The target is an ASCH domain-containing protein: MNILTLSIKQKYFDEILAGKKTHEYREIRPTNAKKYITYLCGGKEYPADAELPEEGEAELKPIKYDAIKLLTGAYTGKRPYIIVEVKNAEAVILTDENGNDIVYEHQGEEYLAAQMDYTLGKILEKHID

The starting binder is an antibody Fv: VH: EVQLVESGGGLVQPGGSLRLSCAASGFSFSSYKMNWVRQAPGKGLEWVGQINNYLSGYTTHYAESVKGRFTISRDDSKNSLYLQMNSLKTEDTAVYYCARGANPFQPGILYWGQGTTVTVSS VL: DIVMTQTPLSLSVTPGQPASISCKSSQSLLTKSGKNRLNWVLQKPGQSPQRLIYEASNRFSGVPDRFSGSGSGTDFTLKISRVEAEDVGVYYCMQTYQRLTFGQGTKLEIK

Predicted complex (target, then binder):
């Protein structure tokens, strides 16, 4: 089982427990892309921070996680957490109200604004006491 | 290995209707804005319109030459893009291509399909 | 709408000689980070368009180095240092700054 570990604010943690929140969104940035996506190039997957082969174009692919471990509370002591099933994962490219790409800059390079959209399933484990 | 394969072209009379499809594979279709582009015989490329992804509300934009007659839709569960063409005119005769933009960290790259031919004539 | 204007619309070249195609946009295609949203595509006879250049000057994988792109803002140029028979077709500039708009095309023929 491949599990992604993330911190989450108490409000959203509680909403997931109550079944009110069924999607978890995470901004994809150059500094965090490695934990969310790989590049498919020439039929092989590469980490998001890897040097890619010169030939062919790279396609973005979400890393397959079976579940997300969501931690809340202070970093000291034993943090409450849940493990929630991932039913689907997409890296979605954002656009503005006119249908144009939203472009950000990082270290002299451009990237399109994007988010991970994790569709949450059932709660697999609860460790809230 | 992004692939875009258009289908549904054919011969149709003026005033008729036709529905084109574009089957997508090799990428997460639902994540992308999709475009239709056409080329009349002996003419240049012309943008027809676009449809946004689900997080952007599936909003659409059209070239003035097709507004009110053409409708772009998509079915993300089938990885398919559609173009419904109504009230067809002879000037709509063209090869129709679907097109997708680049991945998030390499903007400016465009992927093209192979095209499907629509002929509008009496 | 961004208007793209290509010149010339037709070009007849002796094999081995250079070719140059100009593309001008009605507004700047330069982003805040210094990237130009300008592509070049080639459509060979009877084929769909194929990618040549992105961001004004970068060749796609597999594109021969005799193709080069230059320019910034509103003025762009595609050059072929030595035209070969396989280069015959119609060349389009295309902007991706705001939706998609194409130049009229430049037909390249061999004398």
């Amino acid at each position: 089982m491949n599990i992604l570990t993330l911190s989450i604010k108490q409000k959203y943690f509680d909403e997931i427990l109550a079944g009110k929140k069924t999607h978890e969104y995470r901004e994809i940035r150059p500094t965090n892309a490695k934990k969310y996506i790989t590049y498919l190039c020439g039929g092989k997957e590469y980490p998001a921070d890897a040097e890619l082969p010169e030939e062919g174009e790279a396609e973005l692919k979400p890393i397959k996680y079976d579940a997300i471990k969501l931690l809340t509370g202070a970093y000291t002591g034993k943090r409450p957490y849940i493990i929630v099933e991932v039913k689907n994962a997409e890296a979605v490219i954002l656009t503005d109200e006119n249908g144009n790409d939203i472009v950000y800059e990082h270290q002299g390079e451009e990237y399109l604004a994007a988010q991970m959209d994790y569709t949450l399933g059932k709660i697999l484990e609860k460790h809230i006491d | 290995e992004v692939q875009l394969v258009e289908s549904g072209g054919g011969l149709v009379q003026p005033g008729g209707s036709l529905r084109l499809s574009c089957a997508a594979s090799g990428f997460s279709f639902s994540s992308y804005k999709m475009n239709w582009v056409r080329q009349a015989p002996g003419k240049g490329l012309e943008w027809v319109g676009q449809i946004n992804n689900y997080l952007s509300g599936y909003t659409t934009h059209y070239a003035e030459s097709v507004k009110g007659r053409f409708t772009i839709s998509r079915d993300d569960s089938k990885n398919s893009l559609y173009l419904q063409m109504n009230s067809l005119k002879t000037e709509d005769t063209a090869v129709y291509y679907c097109a997708r933009g680049a991945n998030p960290f390499q903007p400016g790259i465009l992927y093209w399909g192979q095209g499907t031919t629509v002929t509008v004539s009496s | 709408d961004i208007v793209m204007t290509q010149t010339p619309l037709s070009l007849s070249v002796t094999p081995g000689q250079p070719a140059s195609i100009s593309c001008k946009s009605s507004q700047s295609l330069l982003t805040k980070s210094g990237k130009n949203r300008l592509n070049w595509v080639l459509q060979k006879p009877g084929q769909s368009p194929q990618r040549l250049i992105y961001e004004a000057s970068n060749r796609f994988s597999g594109v021969p180095d005799r193709f080069s792109g230059s320019g910034s803002g509103t003025d762009f140029t595609l050059k072929i240092s030595r035209v070969e028979a396989e280069d015959v077709g119609v060349y389009y500039c295309m902007q991706t700054y705001q939706r998609l708009t194409f130049g009229q095309g430049t037909k390249l023929e061999i004398k």

Residues are numbered sequentially along each chain, not by an antibody scheme, and binder residues are marked heavy or light. At the site, heavy CDR-H1 and CDR-H2 lie along the target strand and loop from Glu90 to Asp101. CDR-H3 reaches a hydrophobic patch around target Ile37, Leu60 and Tyr111, with acidic Glu57 and Glu59 nearby. Light CDR-L1 faces another acidic cluster, target Glu105, Glu109 and Glu110. All structures and outcomes here are computed predictions, untested by experiment.

The first mutant is heavy N52V, in CDR-H2, where the asparagine hydrogen-bonds to target Thr95. It is predicted to bind more tightly than the start and becomes the running best. Valine gives up the hydrogen bond and rests against Thr95 instead. Threonine has a methyl group as well as a hydroxyl, so a nonpolar neighbor may suit it while costing less to remove from water.

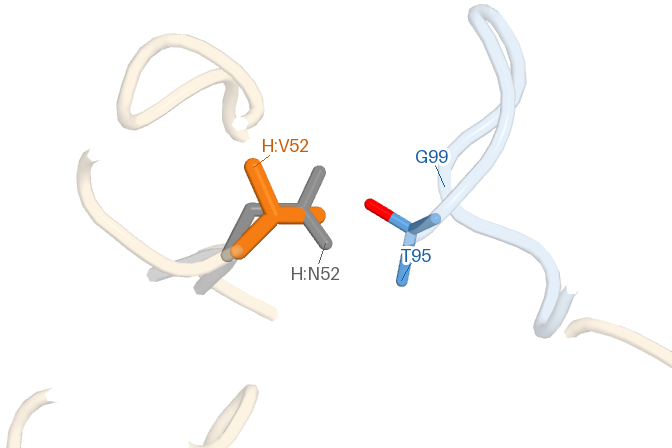
Heavy N52V beside target Thr95 and Gly99, with the old side chain gray, the new one orange and target residues blue. Each close-up shows one of several predicted models, with close polar atoms joined by dashes; a bond that most other predictions lack is treated as absent in the text.

Heavy P104W changes a CDR-H3 proline that touches target Leu60, Ile93 and Leu112 and shares a backbone hydrogen bond with Leu112. The calculation strongly favors this mutant, and it is carried forward. Tryptophan keeps the backbone bond and spreads across target Ile28, Arg29, Pro30, Ala33, Ile37, Leu60, Tyr111 and Ala114. Heavy Phe105 and Pro107 also gain contacts. Covering this largely nonpolar surface may help, as may freeing the loop from proline's constraints.

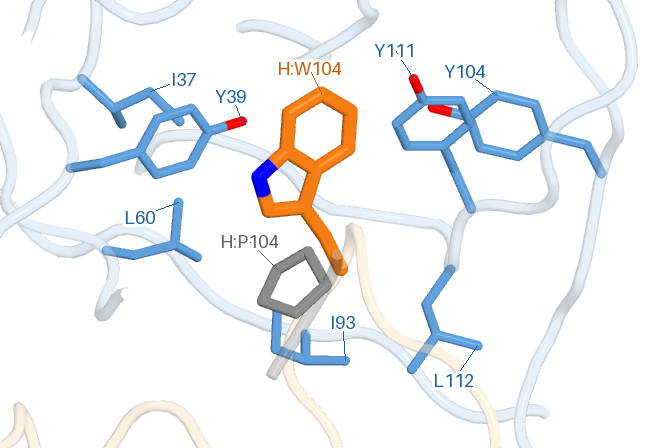
Heavy P104W among target Ile37, Leu60, Tyr111 and Leu112.

Heavy R100Q replaces a CDR-H3 arginine that forms a salt bridge with target Glu59. The mutation is predicted to impair binding, so arginine stays. Glutamine finds no lasting partner on the target, and new contacts elsewhere in the loop do not compensate. The likely cost is the loss of a positive charge beside an acidic surface.

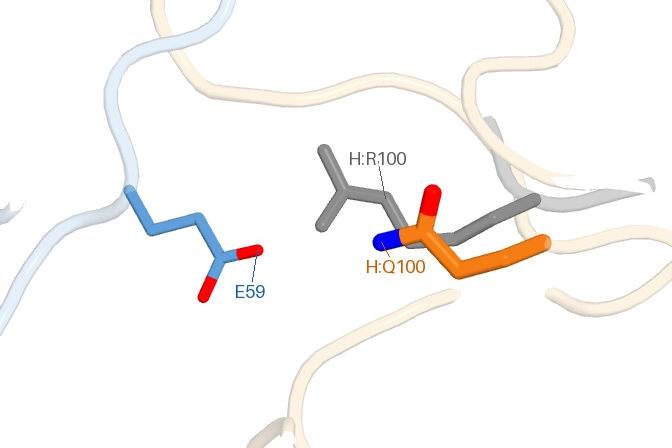
Heavy R100Q beside target Glu59.

Heavy A102S, in the same loop, alters an alanine that only grazes target Ile93 and Leu112. Predicted binding is about the same, and the running best stands. Serine is just as loosely engaged with those residues, so its added hydroxyl apparently has nothing useful to do.

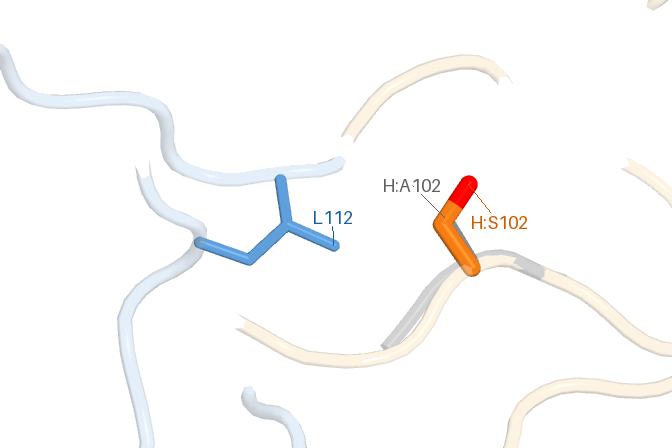
Heavy A102S near target Leu112.

Back in CDR-H2, heavy N53T changes an asparagine that lies against target Val92 and hydrogen-bonds to the backbone of Ile93. This mutant is favored by the calculation and becomes the running best. Threonine makes the same contacts, so these alone do not explain the gain. Elsewhere, heavy Tyr32 gains a hydrogen bond to target Glu59, and light Arg37 a salt bridge to target Asp101. The branched, less flexible side chain may help settle the antibody on the strand.

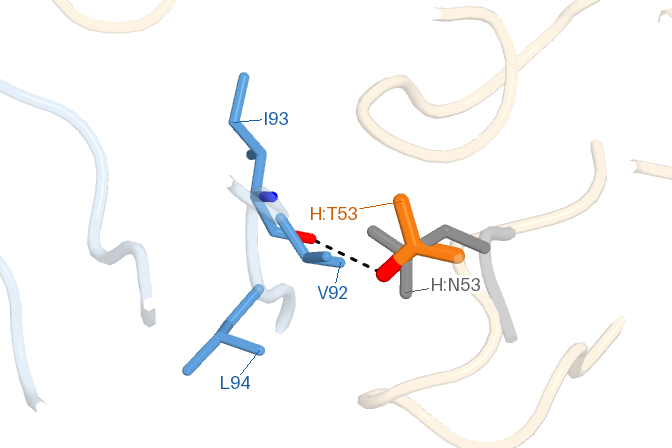
Heavy N53T alongside target Val92, Ile93 and Leu94.

Heavy V52S returns to the valine resting on target Thr95. The mutant is predicted to bind much more weakly, and valine is retained. Serine hardly reaches Thr95, and heavy Phe105 and Pro107 lose contact with target Tyr111 and Glu110, respectively. Since valine outperforms both asparagine and serine, this position probably rewards nonpolar bulk more than the ability to hydrogen-bond.

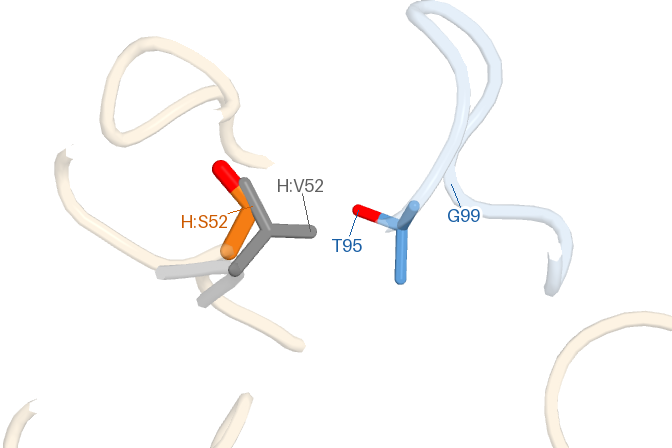
Heavy V52S beside target Thr95 and Gly99.

Heavy S56N, also in CDR-H2, replaces a serine hydrogen-bonded to the backbone of target Thr95. The calculation shows no clear preference, so serine stays. Asparagine keeps that bond, adds another to the Thr95 side chain and packs against it. These additions may only repay the cost of dehydrating and ordering a larger polar group.

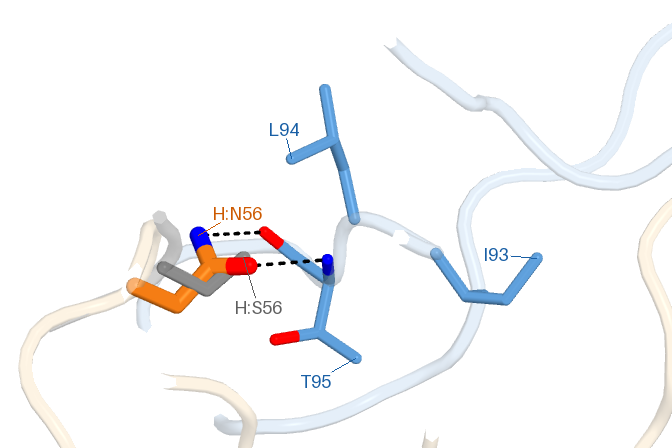
Heavy S56N alongside target Ile93, Leu94 and Thr95.

Light S33H lies in CDR-L1, where the serine touches target Glu105 and Glu110 and hydrogen-bonds to the latter. Predicted binding is essentially unchanged, and the mutation is not kept. Histidine preserves these interactions and also reaches target Val103 and Tyr104. The wider footprint seems to add little when the bond to Glu110 is already in place.

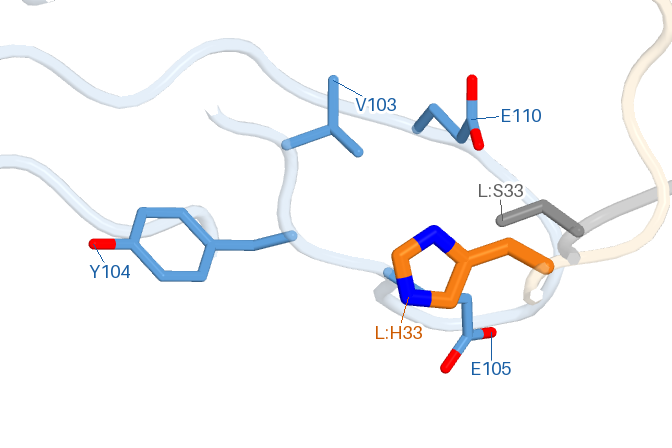
Light S33H with target Val103, Tyr104, Glu105 and Glu110.

Nearby, light T31N changes a threonine that both packs against target Glu110 and hydrogen-bonds to it. The mutant is neither favored nor disfavored by the calculation, and threonine remains. Asparagine loses the packing but keeps the hydrogen bond, suggesting that either small donor can serve this carboxylate.

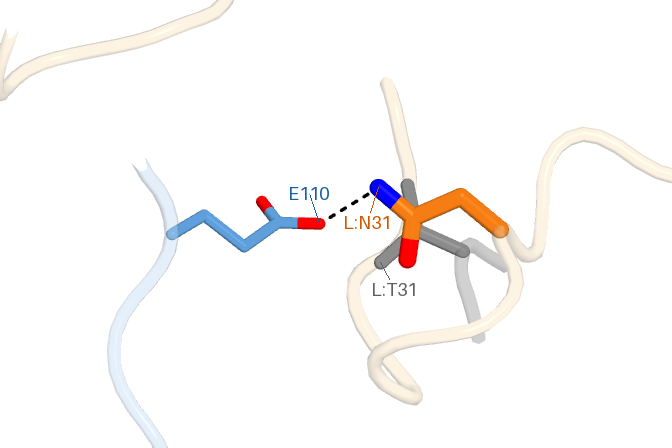
Light T31N beside target Glu110.

Heavy Y111N replaces a CDR-H3 tyrosine that hydrogen-bonds to target Glu59. It is predicted to bind about as tightly as the running best, which stays in place. Asparagine makes no stable target contact, and heavy Tyr32 also loses its bond to Glu59, while heavy Leu55 and light Lys35 gain contacts. Either these shifts cancel, or neutral hydrogen bonds to Glu59 matter less than the salt bridge from heavy Arg100.

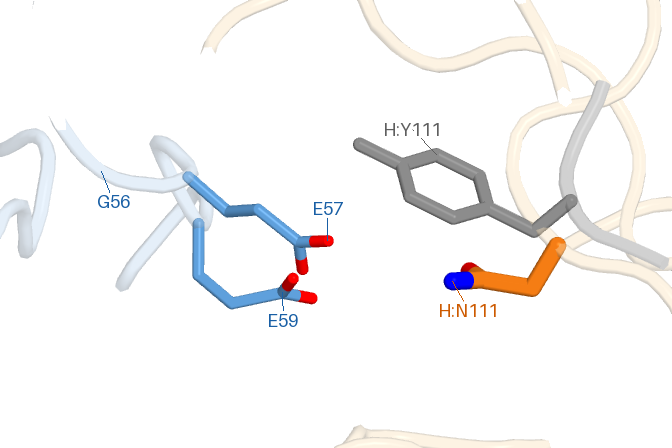
Heavy Y111N near target Gly56, Glu57 and Glu59.

Light S33R revisits the serine that sits against target Glu105 and donates a hydrogen bond to Glu110. This mutant is disfavored by the calculation and set aside. Arginine touches both glutamates but loses the hydrogen bond and forms no salt bridge, and light Arg37 loses its bridge to target Asp101. Serine and histidine both bond to Glu110, so a well-placed donor probably counts for more here than added positive charge.

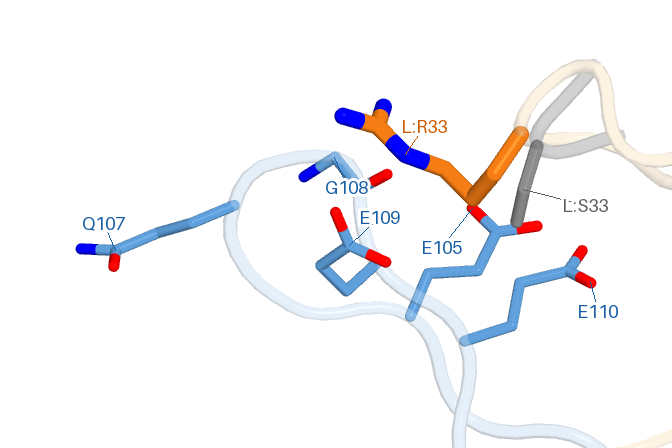
Light S33R among target Glu105, Glu109 and Glu110.

In CDR-H1, heavy Y32V changes a tyrosine that hydrogen-bonds to target Glu59 and leans on Ile93. The predicted effect is neutral, and tyrosine is kept. Valine loses the bond and only brushes Ile93, while light Lys35 gains a hydrogen bond to the backbone of target Gly108. Again, a tyrosine's bond to Glu59 appears dispensable, perhaps because water can replace it.

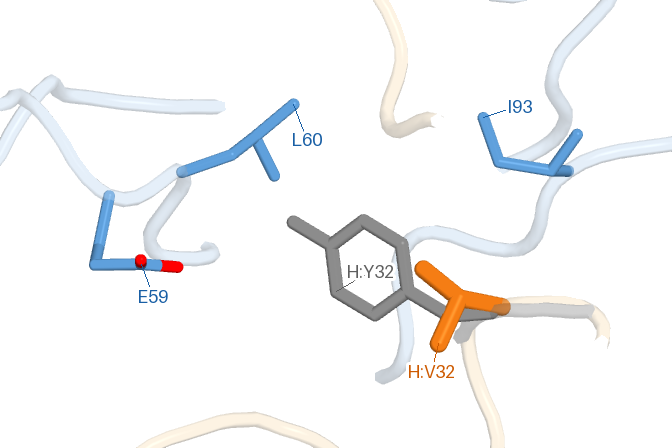
Heavy Y32V near target Glu59, Leu60 and Ile93.

Light R99H alters a CDR-L3 arginine in only marginal contact with target Asn100. Computed binding hardly changes, so the running best holds. Histidine merely skims target Asn98 and Asn100. Unlike heavy Arg100, this arginine has no salt bridge with the target to lose, which probably explains the tolerance.

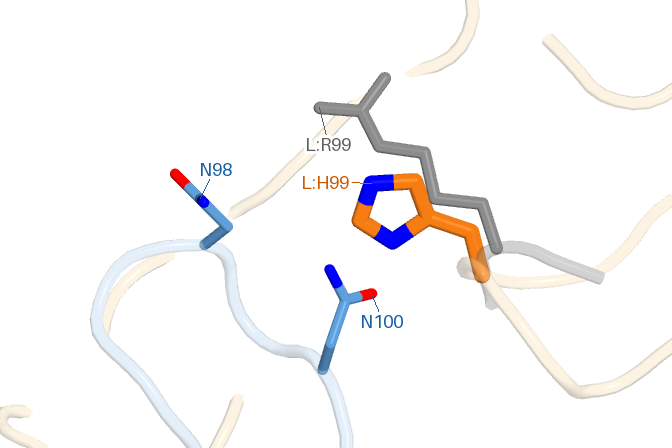
Light R99H near target Asn98 and Asn100.

Heavy W104L replaces the tryptophan that covers the hydrophobic patch, including target Ile28, Ile37, Tyr39, Leu60 and Tyr111, and bonds to the Leu112 backbone. Predicted binding is about the same, and tryptophan stays. Leucine keeps the backbone-to-backbone bond but packs only against target Leu60 and Leu112, while heavy Phe105 picks up target Ala33. The broad reach of tryptophan therefore cannot by itself explain its large advantage over proline. A hydrophobic side chain on a less constrained backbone may be what counts.

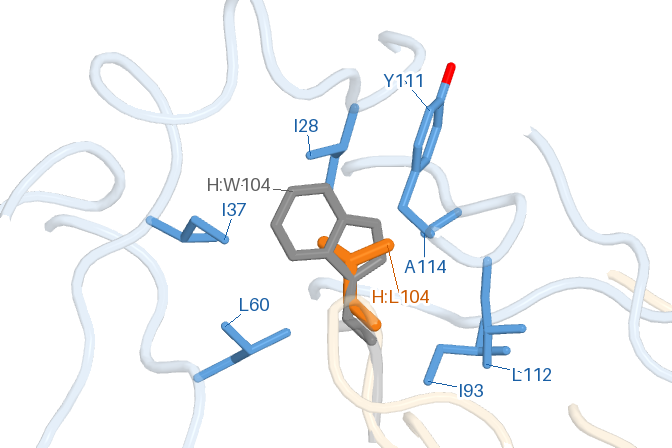
Heavy W104L among target Ile28, Ile37, Leu60, Tyr111 and Leu112.

The best design overall carries heavy N52V, N53T and P104W, and is predicted to bind far more tightly than the start: VH: EVQLVESGGGLVQPGGSLRLSCAASGFSFSSYKMNWVRQAPGKGLEWVGQIVTYLSGYTTHYAESVKGRFTISRDDSKNSLYLQMNSLKTEDTAVYYCARGANWFQPGILYWGQGTTVTVSS VL: DIVMTQTPLSLSVTPGQPASISCKSSQSLLTKSGKNRLNWVLQKPGQSPQRLIYEASNRFSGVPDRFSGSGSGTDFTLKISRVEAEDVGVYYCMQTYQRLTFGQGTKLEIK

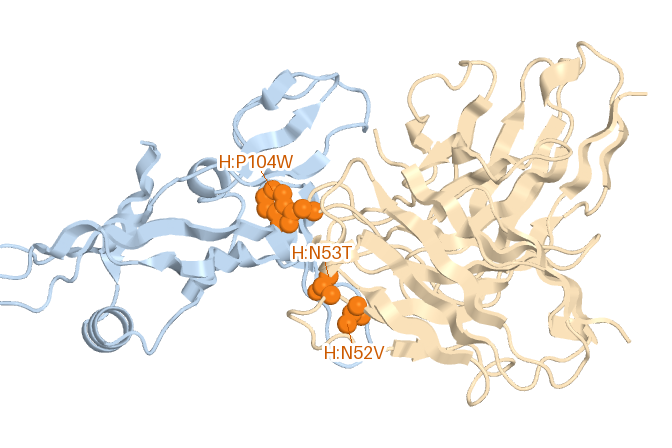
The final complex, with the target pale blue, the binder pale orange and the side chains that differ from the start as orange spheres.

For this target, the predictions favor a hydrophobic tryptophan or leucine at heavy 104, over target Leu60 and paired with the Leu112 backbone. Along the target strand and loop, they favor compact, branched side chains: valine at heavy 52 against target Thr95, and threonine at heavy 53 against target Val92 and Ile93. At the acidic surfaces, they favor heavy Arg100 bridging to target Glu59, and a donor that reaches target Glu110 from light 33, either serine or histidine. Heavy 32, 56, 102 and 111 and light 31 and 99 tolerate the mutations tried. The choices the calculation disfavors are proline at heavy 104, asparagine at heavy 53, small polar residues at heavy 52, loss of the charge at heavy 100, and arginine at light 33, despite its acidic surroundings.